# Exploring a minibinder's interface with a DUF1840 protein

The starting design is an 89-residue minibinder that lays its first strand alongside a strand of its target, a DUF1840 domain-containing protein from Pseudomonadota. Every structure and binding outcome here is computed, not measured.

Target: MAIITFKSPAAGDVIMFGKVARVLLEVIGKDPDDARGIVTVAQLPDAIAALRRAASEDKARAEAPPGDADEDDDAPRGMEGPVALWQRAAPLIELMQYALAEEQPVIWE

Starting design: SEEEEALRLFFEKLREIQREYPEFGDEDNQTFLVYKTSSGRRIPVAIVPAGNIAYVIYFEGGRLKIRRAEDGEEAVRKARRIAEELDLQ

Predicted complex (target, then binder):
């Protein structure tokens, strides 16, 4: 079980398990196998846009009505689908927005 | 350090909660935020997605508290508000 920490001088840390972090790193075009790395200030706008796009597409699929479907009927565990990506991306997007506003990079380690 | 030990204790308690409340999903769903408040304090708040909703989990007065959010974006807003409120204490 690996923990990845996203950091910027502009904001507080975002800490997540490596499985989740790898998905997000791939979305922003970084190598998910790098134990540490950097999203430069120049790269932040594209990274934020990529995360927002992936999150928006994921959310749209979750909000598309299957008619009268009711998700409160808890059959077997299926709560980690595409909806989970957009929820998991939100803290990282916020960190990157603060970093961009303060012209600071985001690192992970 | 004291922050590292506090975070380790936080993770340990969160896992205990997940065993008691399976609706939180597994540990891979968790995102932990350490908010740097306006005063510079670092306050941990956890966000645990569960289907279409999320839970916001934090320490207050030595007790673990759980709040429900409609989605991950609301959870982030709540977590920030909670961290700033805790900083005022």
């Amino acid at each position: 079980m690996a923990i990845i920490t996203f950091k910027s001088p502009a904001a507080g840390d975002v800490i997540m398990f490596g499985k989740v972090a790898r998905v997000l790193l791939e979305v922003i075009g970084k190598d998910p196998d790098d134990a540490r790395g950097i999203v430069t200030v120049a790269q932040l706008p594209d990274a934020i846009a990529a995360l927002r796009r992936a999150a928006s597409e994921d959310k749209a699929r979750a909000e598309a009505p299957p008619g009268d479907a009711d998700e409160d009927d808890d059959a077997p565990r299926g709560m980690e689908g595409p909806v989970a990506l957009w929820q998991r991306a939100a803290p990282l997007i916020e960190l990157m927005q603060y970093a961009l506003a303060e012209e600071q990079p985001v690192i992970w380690e | 350090s004291e922050e590292e030990e506090a975070l380790r204790l936080f993770f340990e308690k969160l896992r205990e909660i997940q065993r008691e409340y399976p609706e939180f999903g597994d540990e891979d769903n968790q995102t932990f935020l350490v908010y740097k408040t306006s005063s510079g304090r670092r306050i941990p708040v956890a966000i645990v997605p569960a289907g279409n909703i999320a839970y916001v989990i934090y320490f207050e007065g030595g007790r673990l508290k759980i709040r429900r959010a409609e989605d991950g974006e609301e959870a982030v807003r709540k977590a920030r508000r909670i961290a700033e409120e805790l900083d005022l204490q």

Binder residues F32 and V34 form backbone hydrogen bonds with target I15 and D13, and binder R42 makes a salt bridge to D13. The binder's 27–30 loop lies against target M1, F17, K19 and R88. On its second helix, V76 rests on target A90, P91 and E94, while R80 reaches E94 and Y98.

## G72A

Does G72A weaken or strengthen the binder's grip?

Prediction: Neither, the grip is essentially unchanged. Glycine in the second helix only grazes target Q87 and A90. Alanine's methyl group settles against Q87, but binder N52 loses its backbone hydrogen bond to that residue. The start remains the running best.

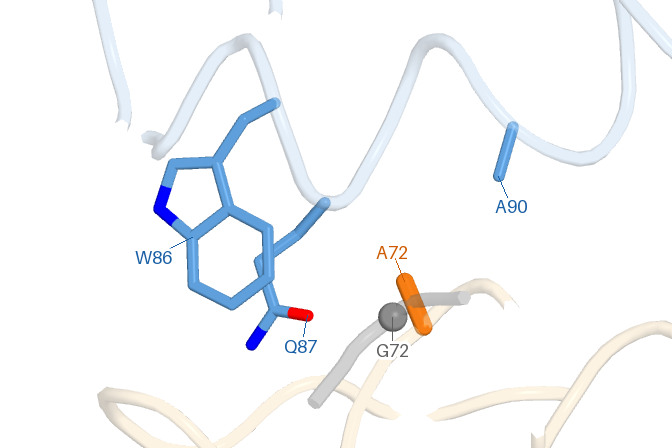
G72A beside target W86, Q87 and A90, with the old side chain gray, the new one orange and target residues blue. Each close-up shows one of several predicted models, with close polar atoms joined by dashes; only those that persist from model to model count as bonds in the text.

## L7F/D26N/F32Y/V76Y

What is the binding outcome of L7F/D26N/F32Y/V76Y?

Prediction: Impaired binding. Three replacements enlarge side chains already touching the target: L7 at I15, F32 at I15 and F17, and V76 at A90, P91 and E94. Crowding is plausible, but the variant cannot be placed reliably, and no single replacement can be blamed. It is dropped.

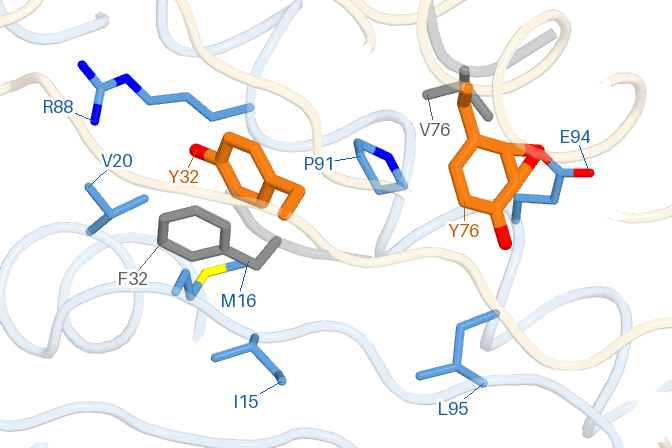
F32Y and V76Y with target residues including I15, P91 and E94.

## Q30I

What happens to binding in the Q30I variant?

Prediction: It likely goes up. Glutamine leans on target F17, whereas isoleucine lightly brushes I15, M16 and F17, a nonpolar patch that may prefer a nonpolar neighbor. Elsewhere, binder L7 shifts from target I15 to I3, and binder N29 meets target V83. Q30I joins the running best.

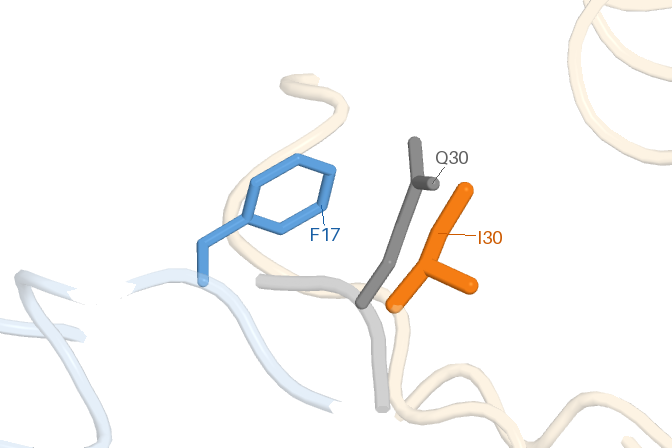
Q30I beside target F17.

## I30E

Which direction does affinity move with I30E?

Prediction: Downward. Glutamate rests against target F17, but the L7 and N29 contacts just gained disappear. Holding a charge against this greasy patch probably costs favorable interactions with water. Isoleucine stays.

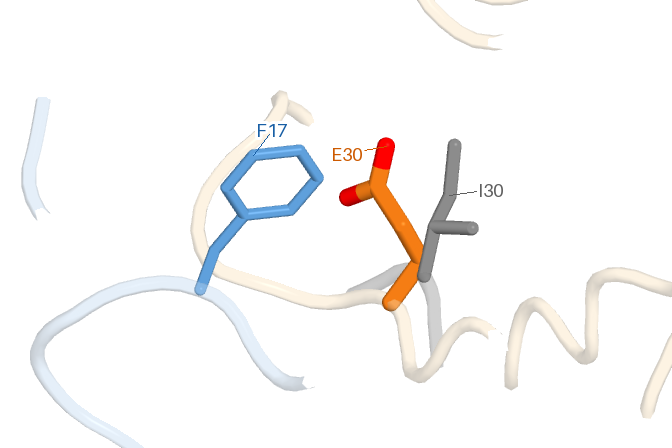
I30E beside target F17.

## G72A on the Q30I background

Does G72A strengthen the binder's hold with I30 in place?

Prediction: No, binding stays roughly where it was. Alanine keeps glycine's backbone hydrogen bond to target Q87 and adds packing there, while binder L33 loses touch with target P91. The running best is unchanged.

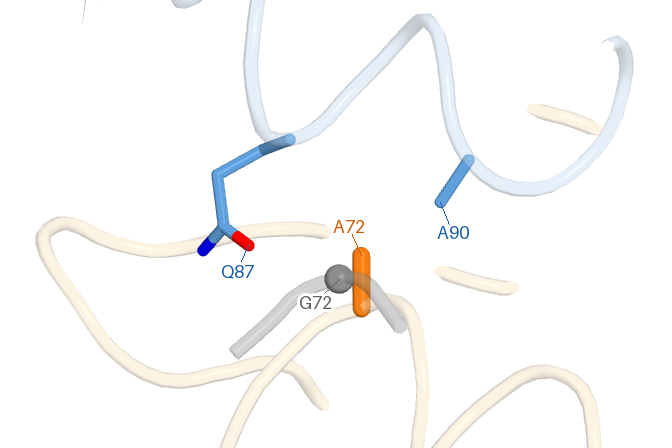
G72A near target Q87 and A90.

## D28W/T31F/L33E/D71N

Does D28W/T31F/L33E/D71N loosen or tighten the grip?

Prediction: It loosens it greatly. In the running best, T31 touches target P91, and L33 touches V14 and P91. Bulk or charge may be unwelcome there, though with no dependable model of this complex the cause remains open. All four are discarded.

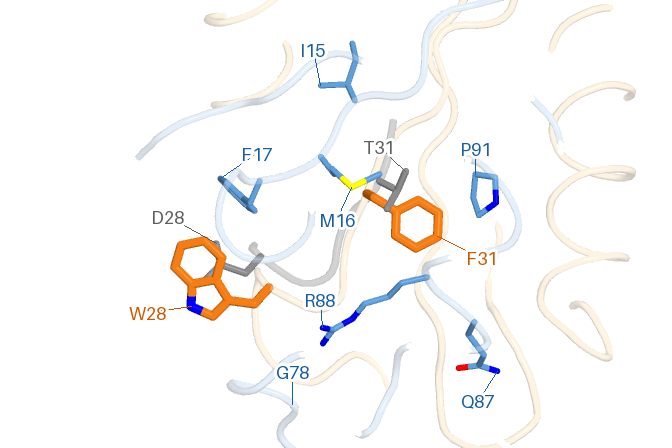
T31F and D28W with target residues including M16, F17, R88 and P91.

## V34N/Y35I/I53R/G72A

How does binding fare with V34N/Y35I/I53R/G72A?

Prediction: Improved binding. N34 keeps valine's backbone pairing with target D13 and adds a hydrogen bond and packing, as suits an amide beside a carboxylate. Binder position 35 trades glancing contacts with target G12 and E94 for one with A11, and neighboring K36 gains hydrogen bonds to the target backbone at P9 and A11. R53 and A72 retain backbone bonds to target Q87. No replacement is isolated as the cause, and all four carry forward.

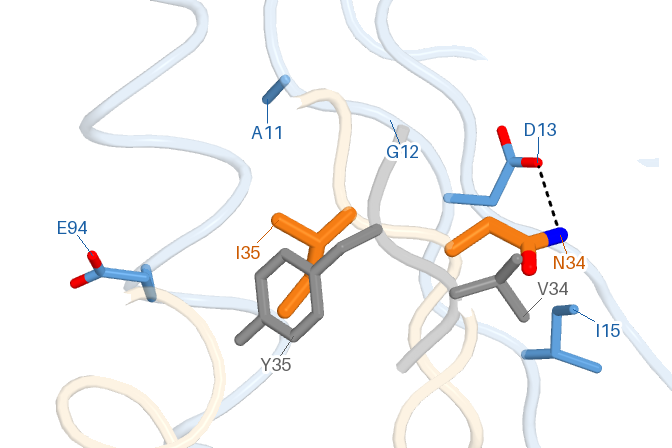
V34N and Y35I with target A11, G12, D13, I15 and E94.

## D28E

What happens to binding in the D28E variant?

Prediction: It likely stays put. Aspartate only skims the target, while the longer glutamate lies against M1 and F17, forms a salt bridge with K19 and makes a backbone hydrogen bond to R88. These extra contacts bring no predicted gain, so D28 remains.

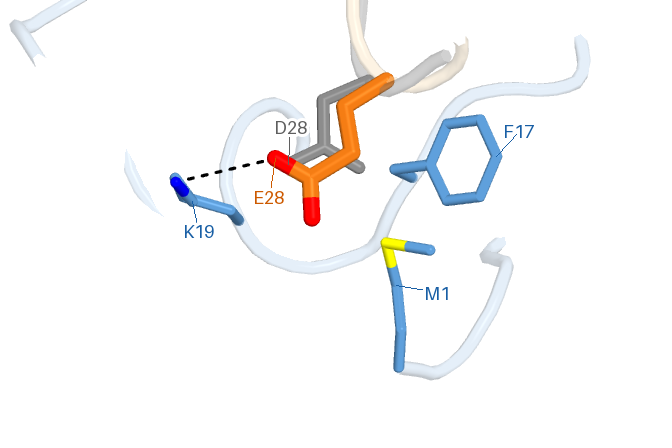
D28E near target M1, F17 and K19.

## F32T

Which way does affinity move with F32T?

Prediction: Nowhere; it stays put. Threonine preserves both the backbone bond and the packing with target I15, which binder F11 now also touches. Strand pairing seems to matter more here than the ring. The running best keeps F32.

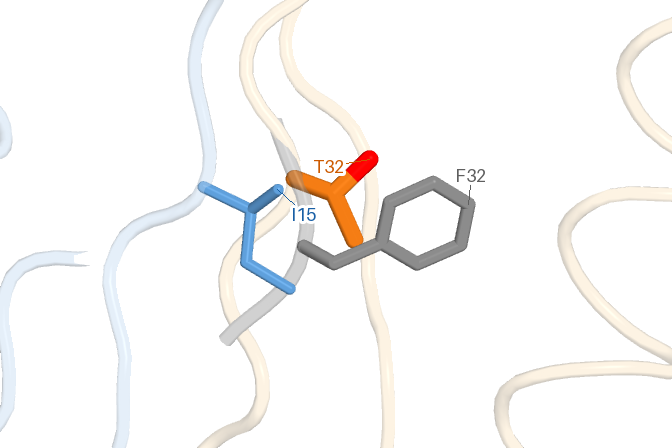
F32T beside target I15.

## L33F/I35V/R42Y/D71A

Does L33F/I35V/R42Y/D71A strengthen the binder's hold?

Prediction: No, binding gets much weaker. F33 and A71 still touch target V14 and W86, respectively, but tyrosine cannot reproduce R42's salt bridge to target D13. Binder K36 also loses its backbone bond with target A11. These losses may contribute, although none is tested alone. The variant is set aside.

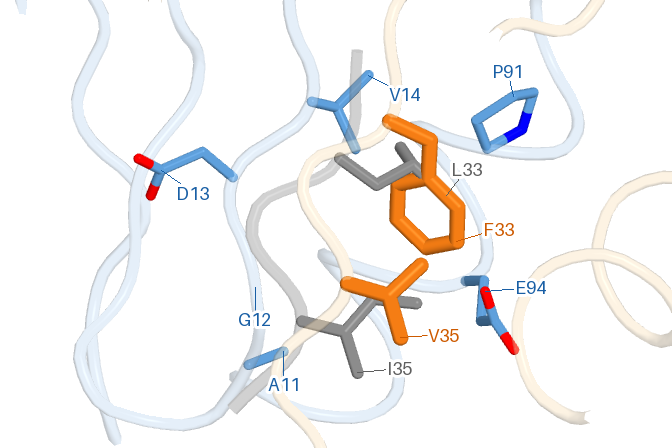
L33F and I35V with target residues including A11, V14 and P91.

## I57F

Does I57F weaken or strengthen the grip?

Prediction: It strengthens it greatly. Neither side chain at this third-strand position makes steady contact with the target, so the effect looks indirect, perhaps through better packing within the binder. Binder D28 gains packing against target F17 and a salt bridge to R88, while contacts with target V14 and V83 fade. I57F enters the running best.

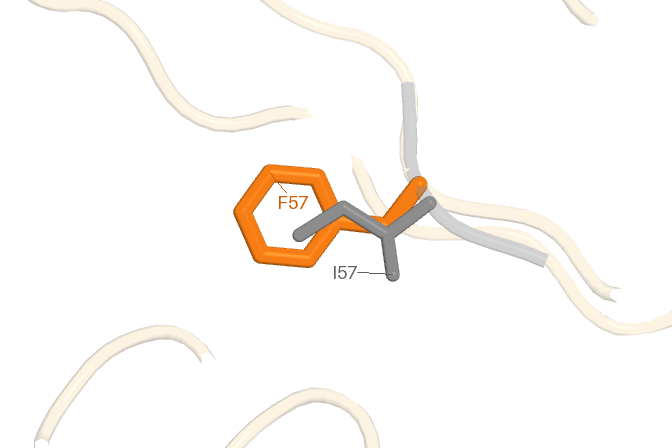
I57F, with no target residue close enough to be drawn.

## E3R/E12R/N34R/E60D

What is the binding outcome of E3R/E12R/N34R/E60D?

Prediction: Severely impaired binding. R34 keeps the backbone pairing with target D13 but loses asparagine's additional hydrogen bond, and forms no salt bridge despite its charge. Binder D28 loses its new contacts too. R3 merely grazes the target, and positions 12 and 60 stay clear of it. Blame cannot be apportioned, and none is kept.

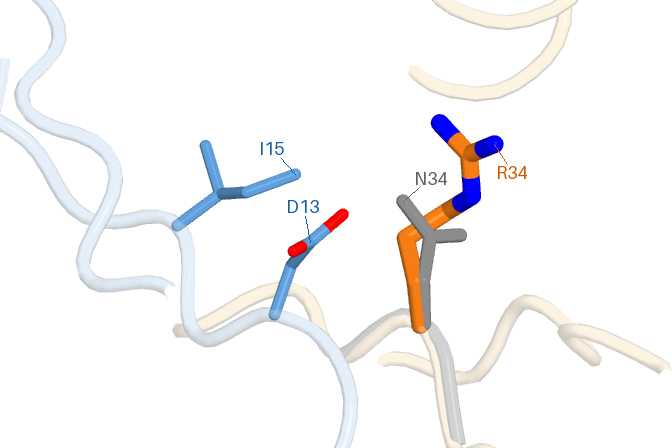
N34R beside target D13 and I15.

## L7Y

What happens to binding in the L7Y variant?

Prediction: It likely stays put. From the first helix, tyrosine makes fuller contact with target I15 than leucine does, but that contact appears to add little. L7 stays.

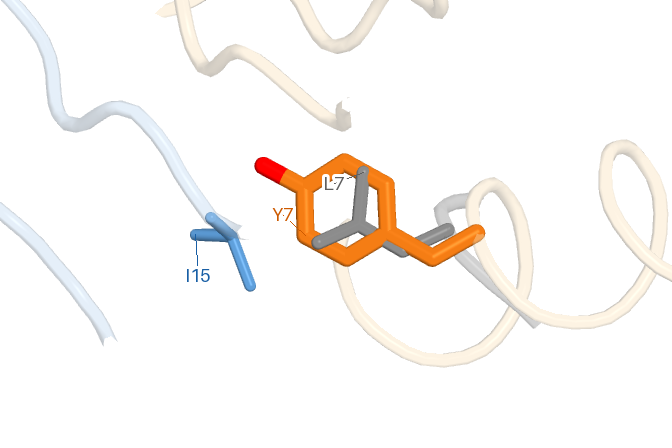
L7Y beside target I15.

## K36L

Which direction does affinity take with K36L?

Prediction: Neither; it holds steady. This first-strand lysine hydrogen-bonds to the backbone of target P9 and touches A10. Leucine rests on A11 instead, suggesting that the hydrogen bond is dispensable. The running best retains K36.

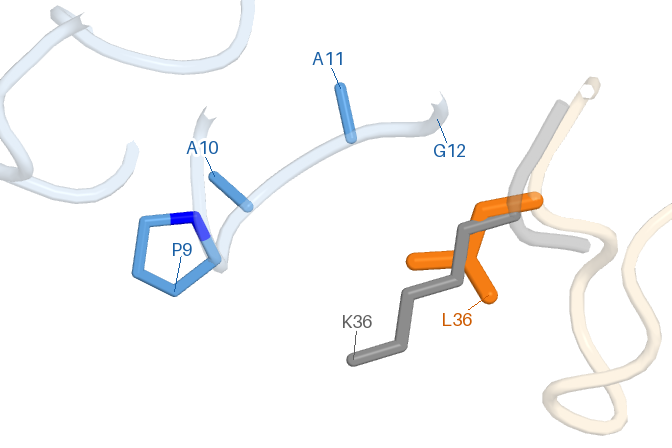
K36L near target P9, A10, A11 and G12.

## D28R

Does D28R strengthen how the binder holds on?

Prediction: No, binding gets weaker. Arginine still touches target F17, but forfeits aspartate's salt bridge with R88 and brings a positive charge close to K19. The charge reversal probably explains the decline, given that glutamate is tolerated. D28 stays.

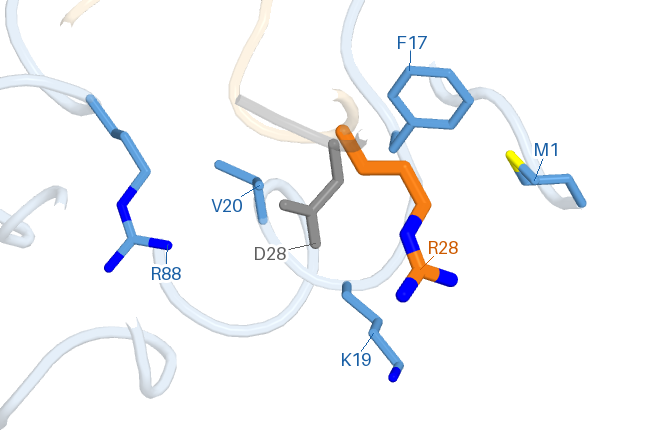
D28R among target M1, F17, K19, V20 and R88.

## N29F/I30G/R53I/A72G

Does N29F/I30G/R53I/A72G weaken or strengthen the grip?

Prediction: It weakens it sharply. F29 exchanges asparagine's hydrogen bond to target R88 for contact with F17, while G30 gives up isoleucine's packing on F17 and may make the loop floppier. I53 and G72 both make backbone bonds to target Q87. The loop is a reasonable suspect, though not isolated here, and the variant is dropped.

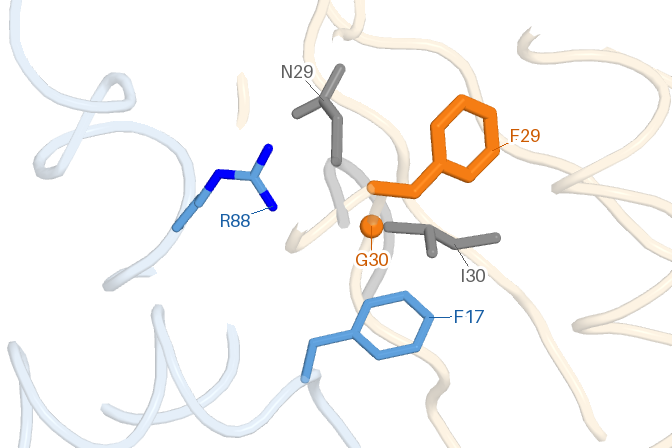
I30G and N29F near target F17 and R88.

## What the predictions favor

The best design overall is Q30I/V34N/Y35I/I53R/I57F/G72A, predicted to bind far better than the start, with a confidently modelled interface.

Final design: SEEEEALRLFFEKLREIQREYPEFGDEDNITFLNIKTSSGRRIPVAIVPAGNRAYVFYFEGGRLKIRRAEDAEEAVRKARRIAEELDLQ

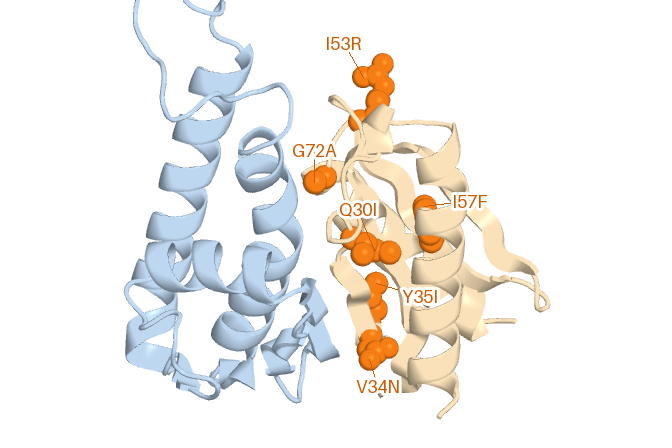
The final complex, with the target pale blue, the binder pale orange and side chains that differ from the start as orange spheres.

The predictions favor a binder strand that pairs with target I15 and D13 through positions 32 and 34. Phenylalanine or threonine serves at 32, while a hydrogen-bonding asparagine at 34 and a positive arginine at 42 surround target D13. In the binder's loop, they favor an acid at 28 near target K19 and R88, and nonpolar isoleucine at 30 against F17, with polar N29 bonding to R88.

Along the target's helical surface, the best design keeps compact V76 against A90 and P91, and positive R80 paired with E94, though neither is varied alone. Away from the interface, phenylalanine is strongly preferred to isoleucine at binder position 57.

The clearest things to avoid are a positive charge at binder position 28 and a negative one at 30. With less certainty, the combined variants also argue against bulky rings at 31 and 76, a charge at 33, and giving up the polar contacts of N29, N34 and R42.